Student: A leucine on a loop of the target, a SpoVG family protein from Candidatus Saccharibacteria, sits among several side chains of this nanobody.

The target is: MVVSEVNVTPVKPNNGLIAIASVVLDDSIYLNSIAVYTKLDGSYRLLYPTKQVGNKSVGYHYPINRLTSRLIEDAVFKKCSELFEGSSNDRHGKNTPDL

The starting binder is: EVQLVESGGGLVQPGGSLRLSCAASDYDISTGNDGWYRQAPGKGREFVAAIDEFGDTSYADSVKGRFTISRDNSKNTVYLQMNSLRAEDTAVYYCAALDYSGDVKIYWGQGTQVTVSS

Predicted structure:
């Protein structure tokens, strides 16, 4: 499986949300609207988009195994590091999620 | 409403140990990212330790090897075992939970004082 065309668009920080991401899988499937959050330790987490249907939360698209989840995470988080950690303004690091 | 209640703080001599507890209500700790921050007088809140939704732990460099985070899902409680305490560990310790269900939000406890003094 090949992950390509990784895009990370920063957003106004809100309860740990810092960006929206998209990727292309196998040059064939576009996955968008992937939320990028900071964790408590300053590392990143992905949340895939869902819709409320009755009492259930139903995913639009998401990896169904850890190997695929890890491949997407590795690609997106590499881009996040380049965007957020390569800035001279971030020399103090992140110790607390942005509230 | 989510509530986090810390306990276990106190006064201890250098080299001593304390165990902090954070009991959660209206929030399942097994599904979130839970942790501890601390704030010394005149300083900002500093990350101490976290355990994520997969059970993976992380620590600030200043506490690695001395502090251990854990959780007990049956008691819905997060623990911080603090060993080999030093004066610079003196702070108010805050439990934090990042709840990824529904509208993602961070919750904070009220804090528990830890004082390390000879």
């Amino acid at each position: 499986m090949v992950v390509s065309e990784v895009n990370v668009t920063p957003v106004k920080p809100n309860n740990g949300l810092i960006a929206i991401a998209s990727v292309v899988l196998d040059d064939s499937i576009y996955l968008n609207s992937i939320a990028v959050y900071t964790k408590l330790d300053g590392s990143y987490r992905l949340l895939y988009p869902t819709k409320q249907v009755g009492n259930k939360s139903v995913g639009y698209h998401y990896p169904i195994n850890r190997l695929t989840s890890r491949l997407i995470e590795d690609a997106v988080f590499k881009k996040c590091s380049e965007l957020f950690e390569g800035s001279s303004n971030d020399r103090h690091g992140k110790n607390t999620p942005d509230l | 409403e989510v509530q986090l209640v810390e306990s276990g703080g106190g006064l201890v001599q250098p080299g001593g140990s304390l165990r902090l507890s954070c009991a959660a209500s209206d929030y399942d700790i097994s599904t979130g990212n839970d942790g501890w921050y601390r704030q010394a007088p005149g300083k900002g809140r500093e990350f101490v330790a976290a355990i994520d939704e997969f059970g993976d732990t992380s620590y600030a460099d200043s506490v690695k090897g001395r502090f251990t985070i854990s959780r007990d899902n049956s008691k819905n409680t997060v623990y911080l075992q603090m060993n080999s305490l030093r004066a610079e560990d003196t702070a108010v310790y805050y439990c934090a939970a990042l709840d990824y269900s529904g509208d993602v939000k961070i919750y904070w406890g009220q804090g528990t004082q830890v004082t390390v003094s000879s």

How do they meet?

Tutor: That is target Leu40, surrounded by binder Asn33, Tyr37, Phe47, Ala96, Leu98 and Ile106. Nearby, binder Asp52 and Glu53 form salt bridges with target Lys39 and Arg45, respectively. Numbering runs sequentially along each chain, without an antibody scheme. All the structures and binding changes here are predictions, not measurements.

Student: What happens with binder Gly35 to Ala and Ala96 to Gly?

Tutor: The mutant ranks lower than the start, which remains the running best. Gly35 in CDR1 grazes target Leu40, and Ala96 in CDR3 rests against it. The mutant has no reliable pose. The swaps may spoil the fit around that leucine, but their effects cannot be separated.

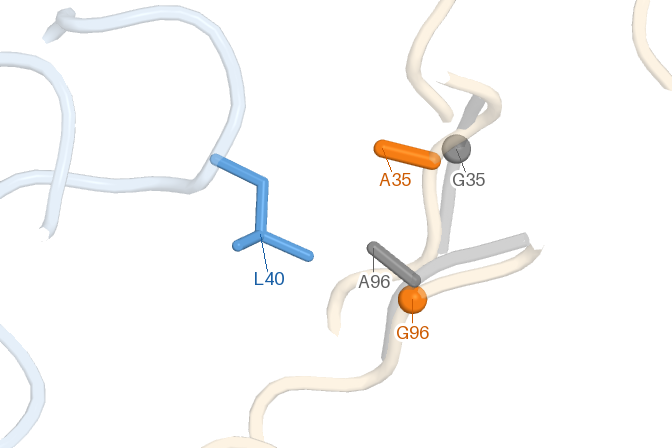
Binder Gly35 to Ala and Ala96 to Gly beside target Leu40, with old side chains gray, new ones orange and target residues blue. These views use one predicted model apiece and draw its polar contacts as dashes; the description keeps to bonds found in a majority of the models.

Student: And Asp28 to Thr with Asn33 to Asp, both in CDR1?

Tutor: This pair scores above the start and becomes the running best. Position 28 has no steady target contact either way. Asp33 keeps the packing and backbone hydrogen bond with target Leu40 and adds contact with target Lys39, whose positive charge may suit it. Binder Ile106 gains packing against target Asn15, while binder Glu53 loses packing against target Arg45. Neither swap can take sole credit.

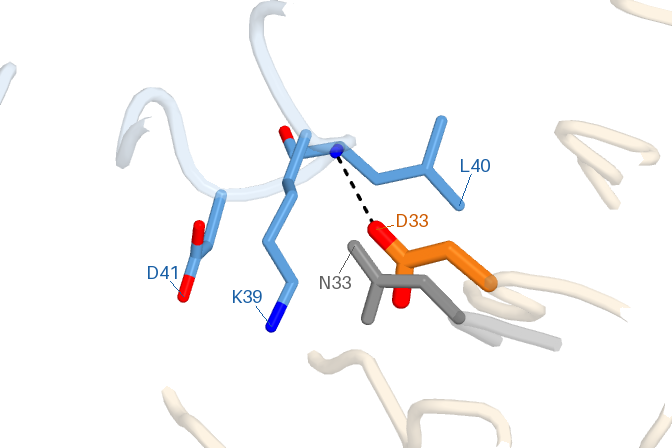
Binder Asn33 to Asp with target Lys39, Leu40 and Asp41.

Student: What about Ala50 to Val and Tyr100 to Ile?

Tutor: That is expected to be a much weaker binder than the running best, so both are dropped. Ala50 in CDR2 only brushes target Leu40, while Tyr100 in CDR3 lies against target Arg45 and Leu47. No dependable pose emerges, so crowding near Leu40 and loss of the aromatic ring are only possible causes.

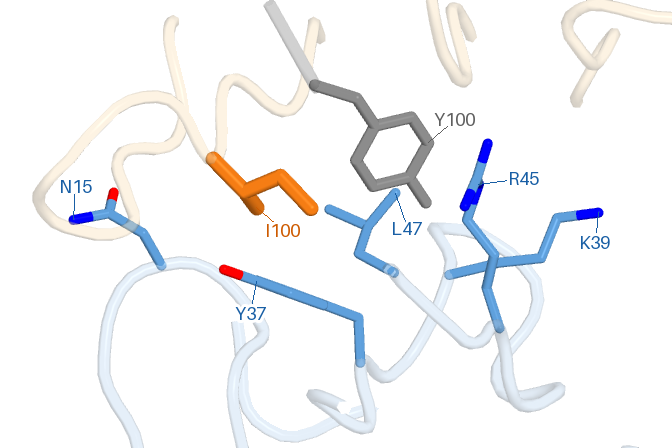
Binder Tyr100 to Ile, overlaid on the earlier pose, with target Tyr37, Arg45 and Leu47.

Student: And Tyr100 to Trp?

Tutor: It ranks higher and becomes the running best. Tryptophan keeps the contacts with target Arg45 and Leu47 and also reaches target Tyr37 and Lys39. Binder Leu98 picks up contact with that lysine too. The broader ring probably covers more of these strands, including the hydrocarbon stems of the charged side chains.

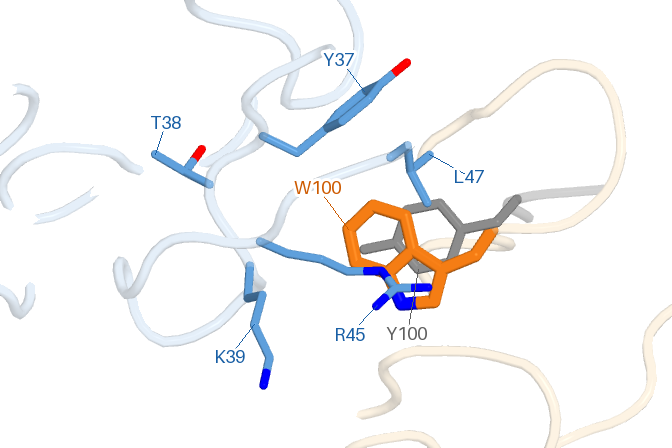
Binder Tyr100 to Trp with target Tyr37, Lys39, Arg45 and Leu47.

Student: How do Gly35 to Gln and Ser58 to Asp fare?

Tutor: They score far below the running best and are discarded. Ser58 in CDR2 hydrogen-bonds to target Asp41, so an aspartate could be repelled there. Glutamine may also be too large beside target Leu40. Without a credible pose, both ideas remain inferences.

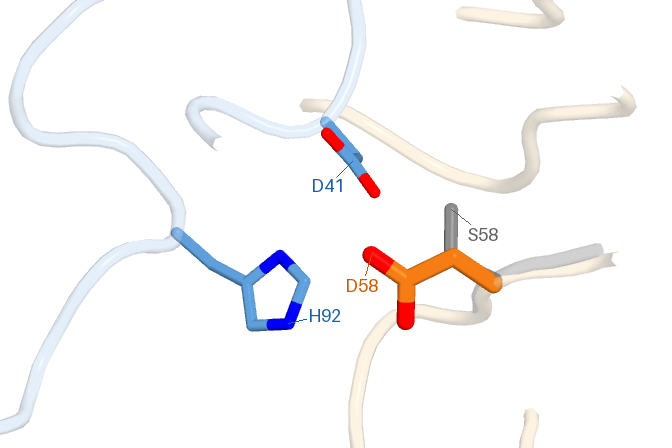
Binder Ser58 to Asp, overlaid on the earlier pose, with target Asp41 and His92.

Student: What about Asp52 to Trp with Ile106 to Ser?

Tutor: The ranking is about level, and the running best stays. In CDR2, Trp52 trades the salt bridge to target Lys39 for packing along target Lys39, Leu40 and Asp41. In CDR3, Ser106 adds a hydrogen bond to target Asn15 and touches target Leu99 instead of Pro97. Binder Asp33 loses its contacts, so gains and losses may cancel.

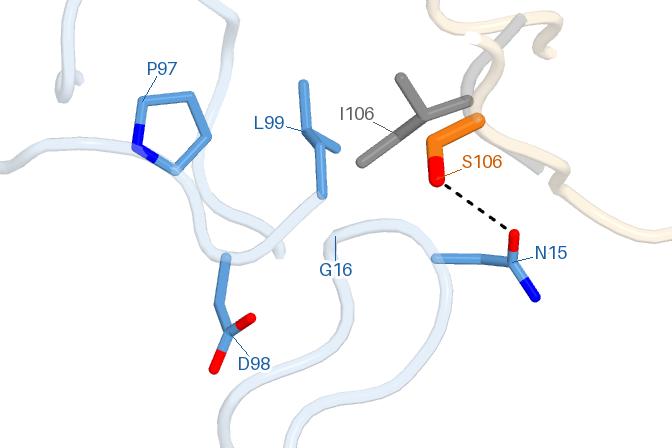
Binder Ile106 to Ser with target Asn15, Pro97 and Leu99.

Student: And Ser58 to Arg with Leu98 to Tyr?

Tutor: Together they are expected to reduce affinity, and neither is kept. Arg58 replaces the hydrogen bond to target Asp41 with a salt bridge, but approaches the similarly charged target Lys39. Tyr98 in CDR3 adds contact with target Gly16 and a hydrogen bond to the backbone of target Thr38. Meanwhile, binder Trp100 loses target Lys39, binder Lys105 and Ile106 lose interactions with target Asn15, and binder Asp33 sits near the negative target Asp41. Those costs may outweigh the new bonds.

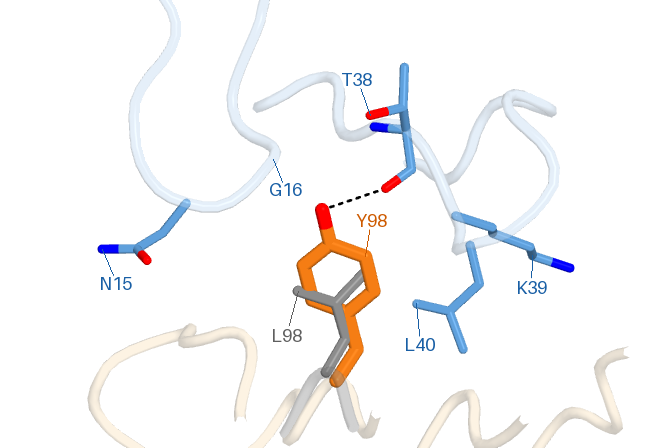
Binder Leu98 to Tyr with target Gly16, Thr38, Lys39 and Leu40.

Student: What does Asp34 to Val do?

Tutor: It scores about the same and is not carried forward. Either residue at this CDR1 position only skims target Leu40, which probably explains the indifference.

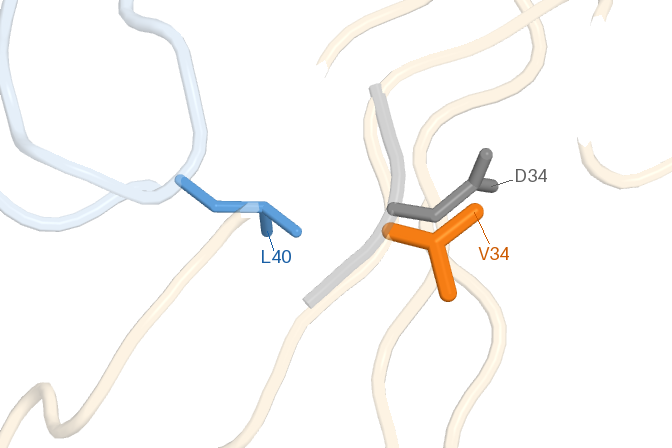
Binder Asp34 to Val beside target Leu40.

Student: And Ala96 to Asn?

Tutor: This mutant ranks lower, so alanine stays. Asparagine still meets target Leu40, but a larger, polar amide probably suits a leucine less well than a methyl group does. Binder Asp33 exchanges its packing and hydrogen bond for a salt bridge with target Lys39, and binder Arg45 gains a backbone hydrogen bond with target Thr96, apparently without making up the difference.

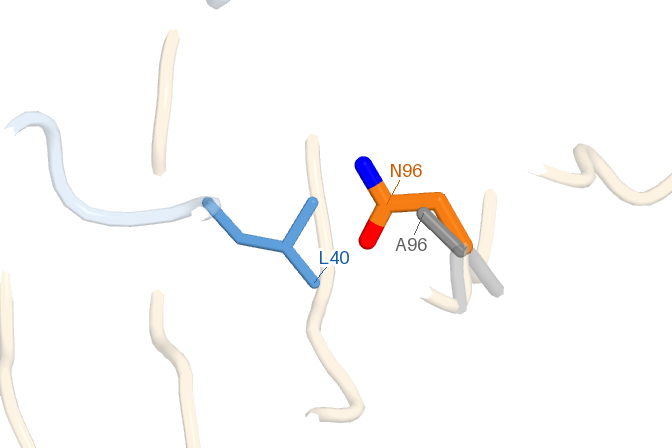
Binder Ala96 to Asn beside target Leu40.

Student: How about Tyr59 to Ser?

Tutor: Predicted affinity is essentially unchanged, and the running best stands. Neither side chain at this CDR2 position keeps a steady contact with the target.

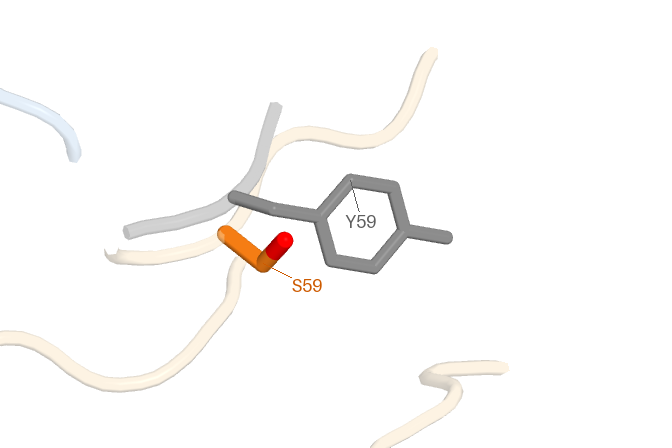
Binder Tyr59 to Ser, with no target residue near enough to draw.

Student: What comes of Asp33 to Gly with Ser58 to Thr?

Tutor: The mutant ranks far lower and is set aside. Thr58 preserves the contacts with target Asp41, but Gly33 gives up the packing against target Lys39 and Leu40 and the backbone hydrogen bond. Binder Asp52 also loses its salt bridge. An earlier mutant loses those contacts and stays level, so they may not be the whole explanation. Glycine might also loosen CDR1.

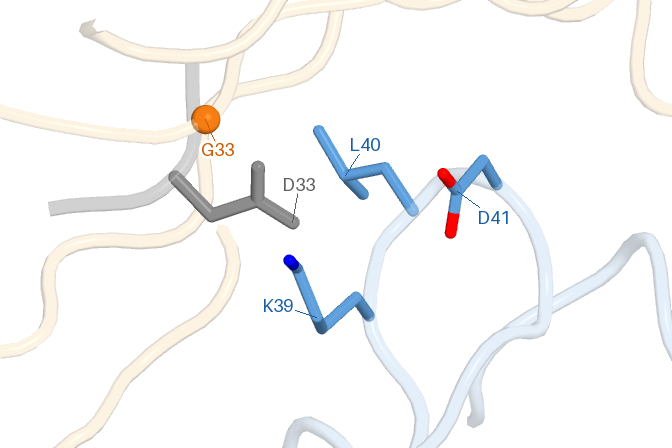
Binder Asp33 to Gly with target Lys39, Leu40 and Asp41.

Student: And Gly35 to Lys?

Tutor: That swap is expected to reduce affinity sharply, so glycine remains. The mutant cannot be placed with confidence. Since glycine already grazes target Leu40, there is probably no room for a long, charged side chain.

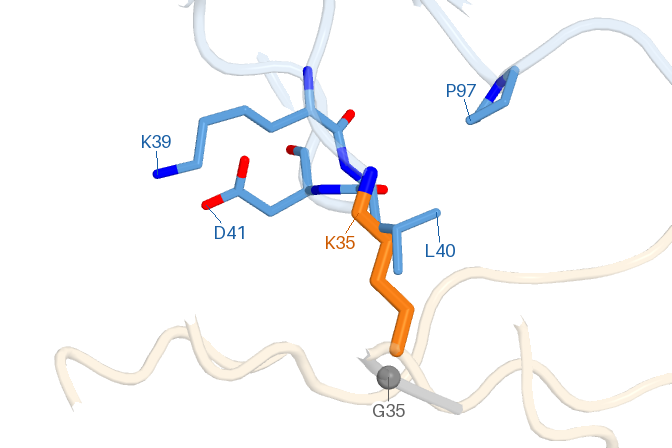
Binder Gly35 to Lys, overlaid on the earlier pose, with target Lys39, Leu40, Asp41 and Pro97.

Student: What about Glu53 to Leu with Ile106 to Leu?

Tutor: This is expected to be a stronger binder and becomes the running best. Leu53 in CDR2 gives up the salt bridge and hardly reaches target Arg45. Leu106 keeps the backbone hydrogen bond with target Asn15 and the packing against target Asn15 and Pro97. Binder Asp33 loses its hold on target Lys39 and Leu40. These contacts do not explain the gain.

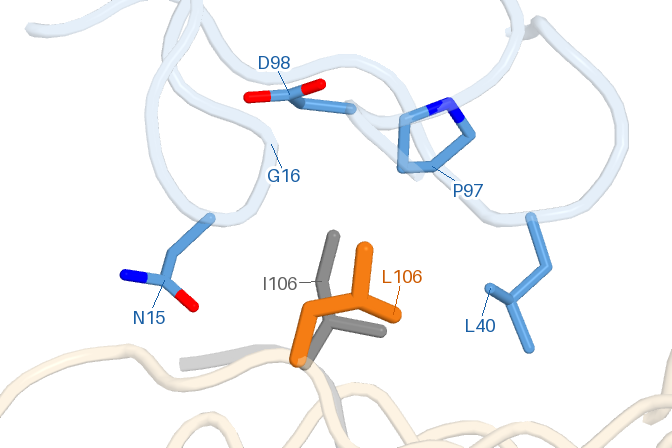
Binder Ile106 to Leu with target Asn15, Leu40 and Pro97.

Student: And Asp52 to Thr with Leu98 to Phe?

Tutor: The pair scores below the running best and is left out. Where leucine meets only target Leu40, phenylalanine also reaches target Asn15, Gly16, Lys39 and Pro97. Thr52, however, loses the salt bridge to that lysine. The lost charge pair or the bulkier ring could be responsible.

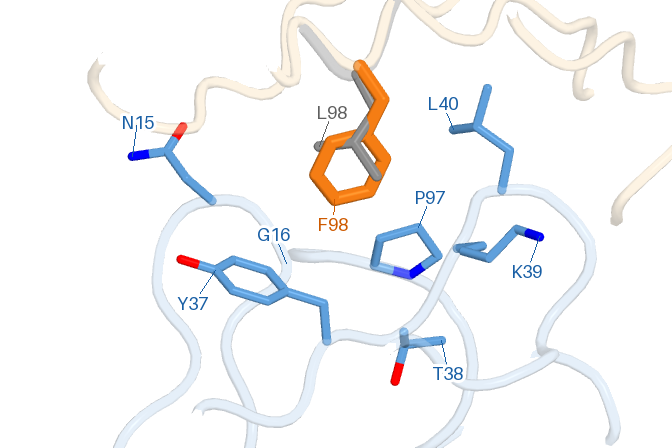
Binder Leu98 to Phe with target Asn15, Gly16, Lys39, Leu40 and Pro97.

Student: How do Leu53 to Met and Val104 to Ala compare?

Tutor: They rank much lower, and neither is retained. Leu53 has little contact with target Arg45, whereas Val104 in CDR3 leans on target Tyr37. Shortening the valine may remove useful packing, but the mutant has no trustworthy pose and neither swap appears alone.

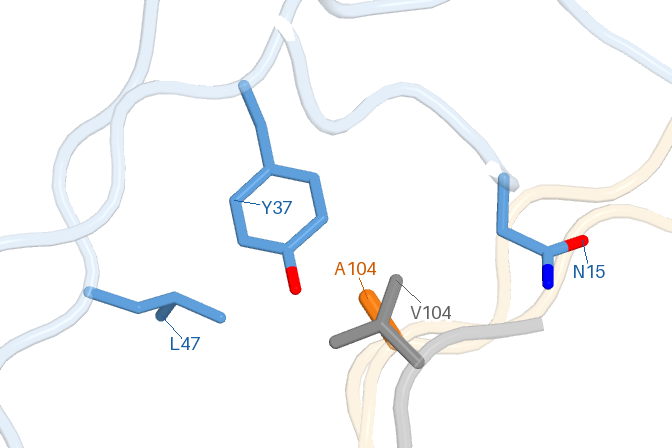
Binder Val104 to Ala with target Asn15, Tyr37 and Leu47.

Student: And Gly35 to Leu with Leu106 to Thr?

Tutor: This mutant scores far below the running best, which is kept. No convincing pose is found. Leucine at 35 could crowd target Leu40, while threonine could weaken the packing of position 106 against target Asn15 and Pro97.

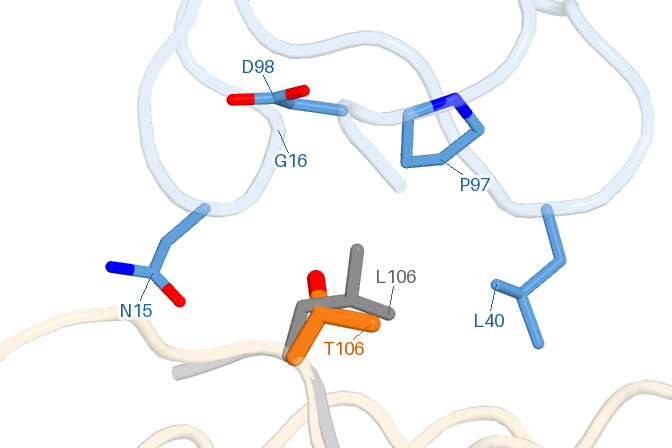
Binder Leu106 to Thr, overlaid on the earlier pose, with target Asn15, Leu40 and Pro97.

Student: Which design is best overall?

Tutor: The one carrying Asp28 to Thr, Asn33 to Asp, Glu53 to Leu, Tyr100 to Trp and Ile106 to Leu. It ranks far higher than the start, with moderate confidence in its predicted interface.

Its sequence is: EVQLVESGGGLVQPGGSLRLSCAASDYTISTGDDGWYRQAPGKGREFVAAIDLFGDTSYADSVKGRFTISRDNSKNTVYLQMNSLRAEDTAVYYCAALDWSGDVKLYWGQGTQVTVSS

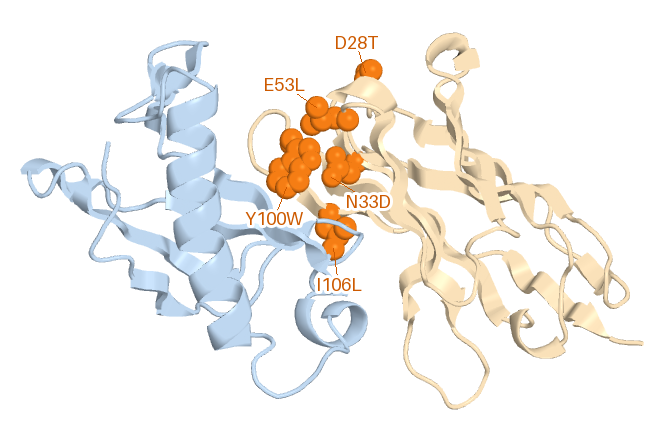
The final complex, with the target pale blue, the binder pale orange and side chains that differ from the start as orange spheres.

Student: So what does this target want from a binder?

Tutor: The predictions favor a snug, largely nonpolar pocket for target Leu40, built from binder Tyr37, Phe47, Ala96 and Leu98, with that tyrosine hydrogen-bonding to the leucine's backbone. They favor glycine at binder position 35, since every mutant replacing it ranks lower, although only lysine appears alone.

Over the target's strands they favor a broad aromatic, binder Trp100, the one gain traced to a single swap, with binder Val104 against target Tyr37. The best design also pairs acidic binder Asp52 with target Lys39, and small, polar binder Ser58 with target Asp41. Hydrophobic binder Leu106 meets target Asn15 and Pro97, and binder Trp108 meets target Leu99.

They disfavor bulk at binder position 35 and a polar amide at 96. On the less certain evidence of paired swaps, they also argue against glycine at 33, a charge at 58, an aromatic at 98 and a shorter side chain at 104.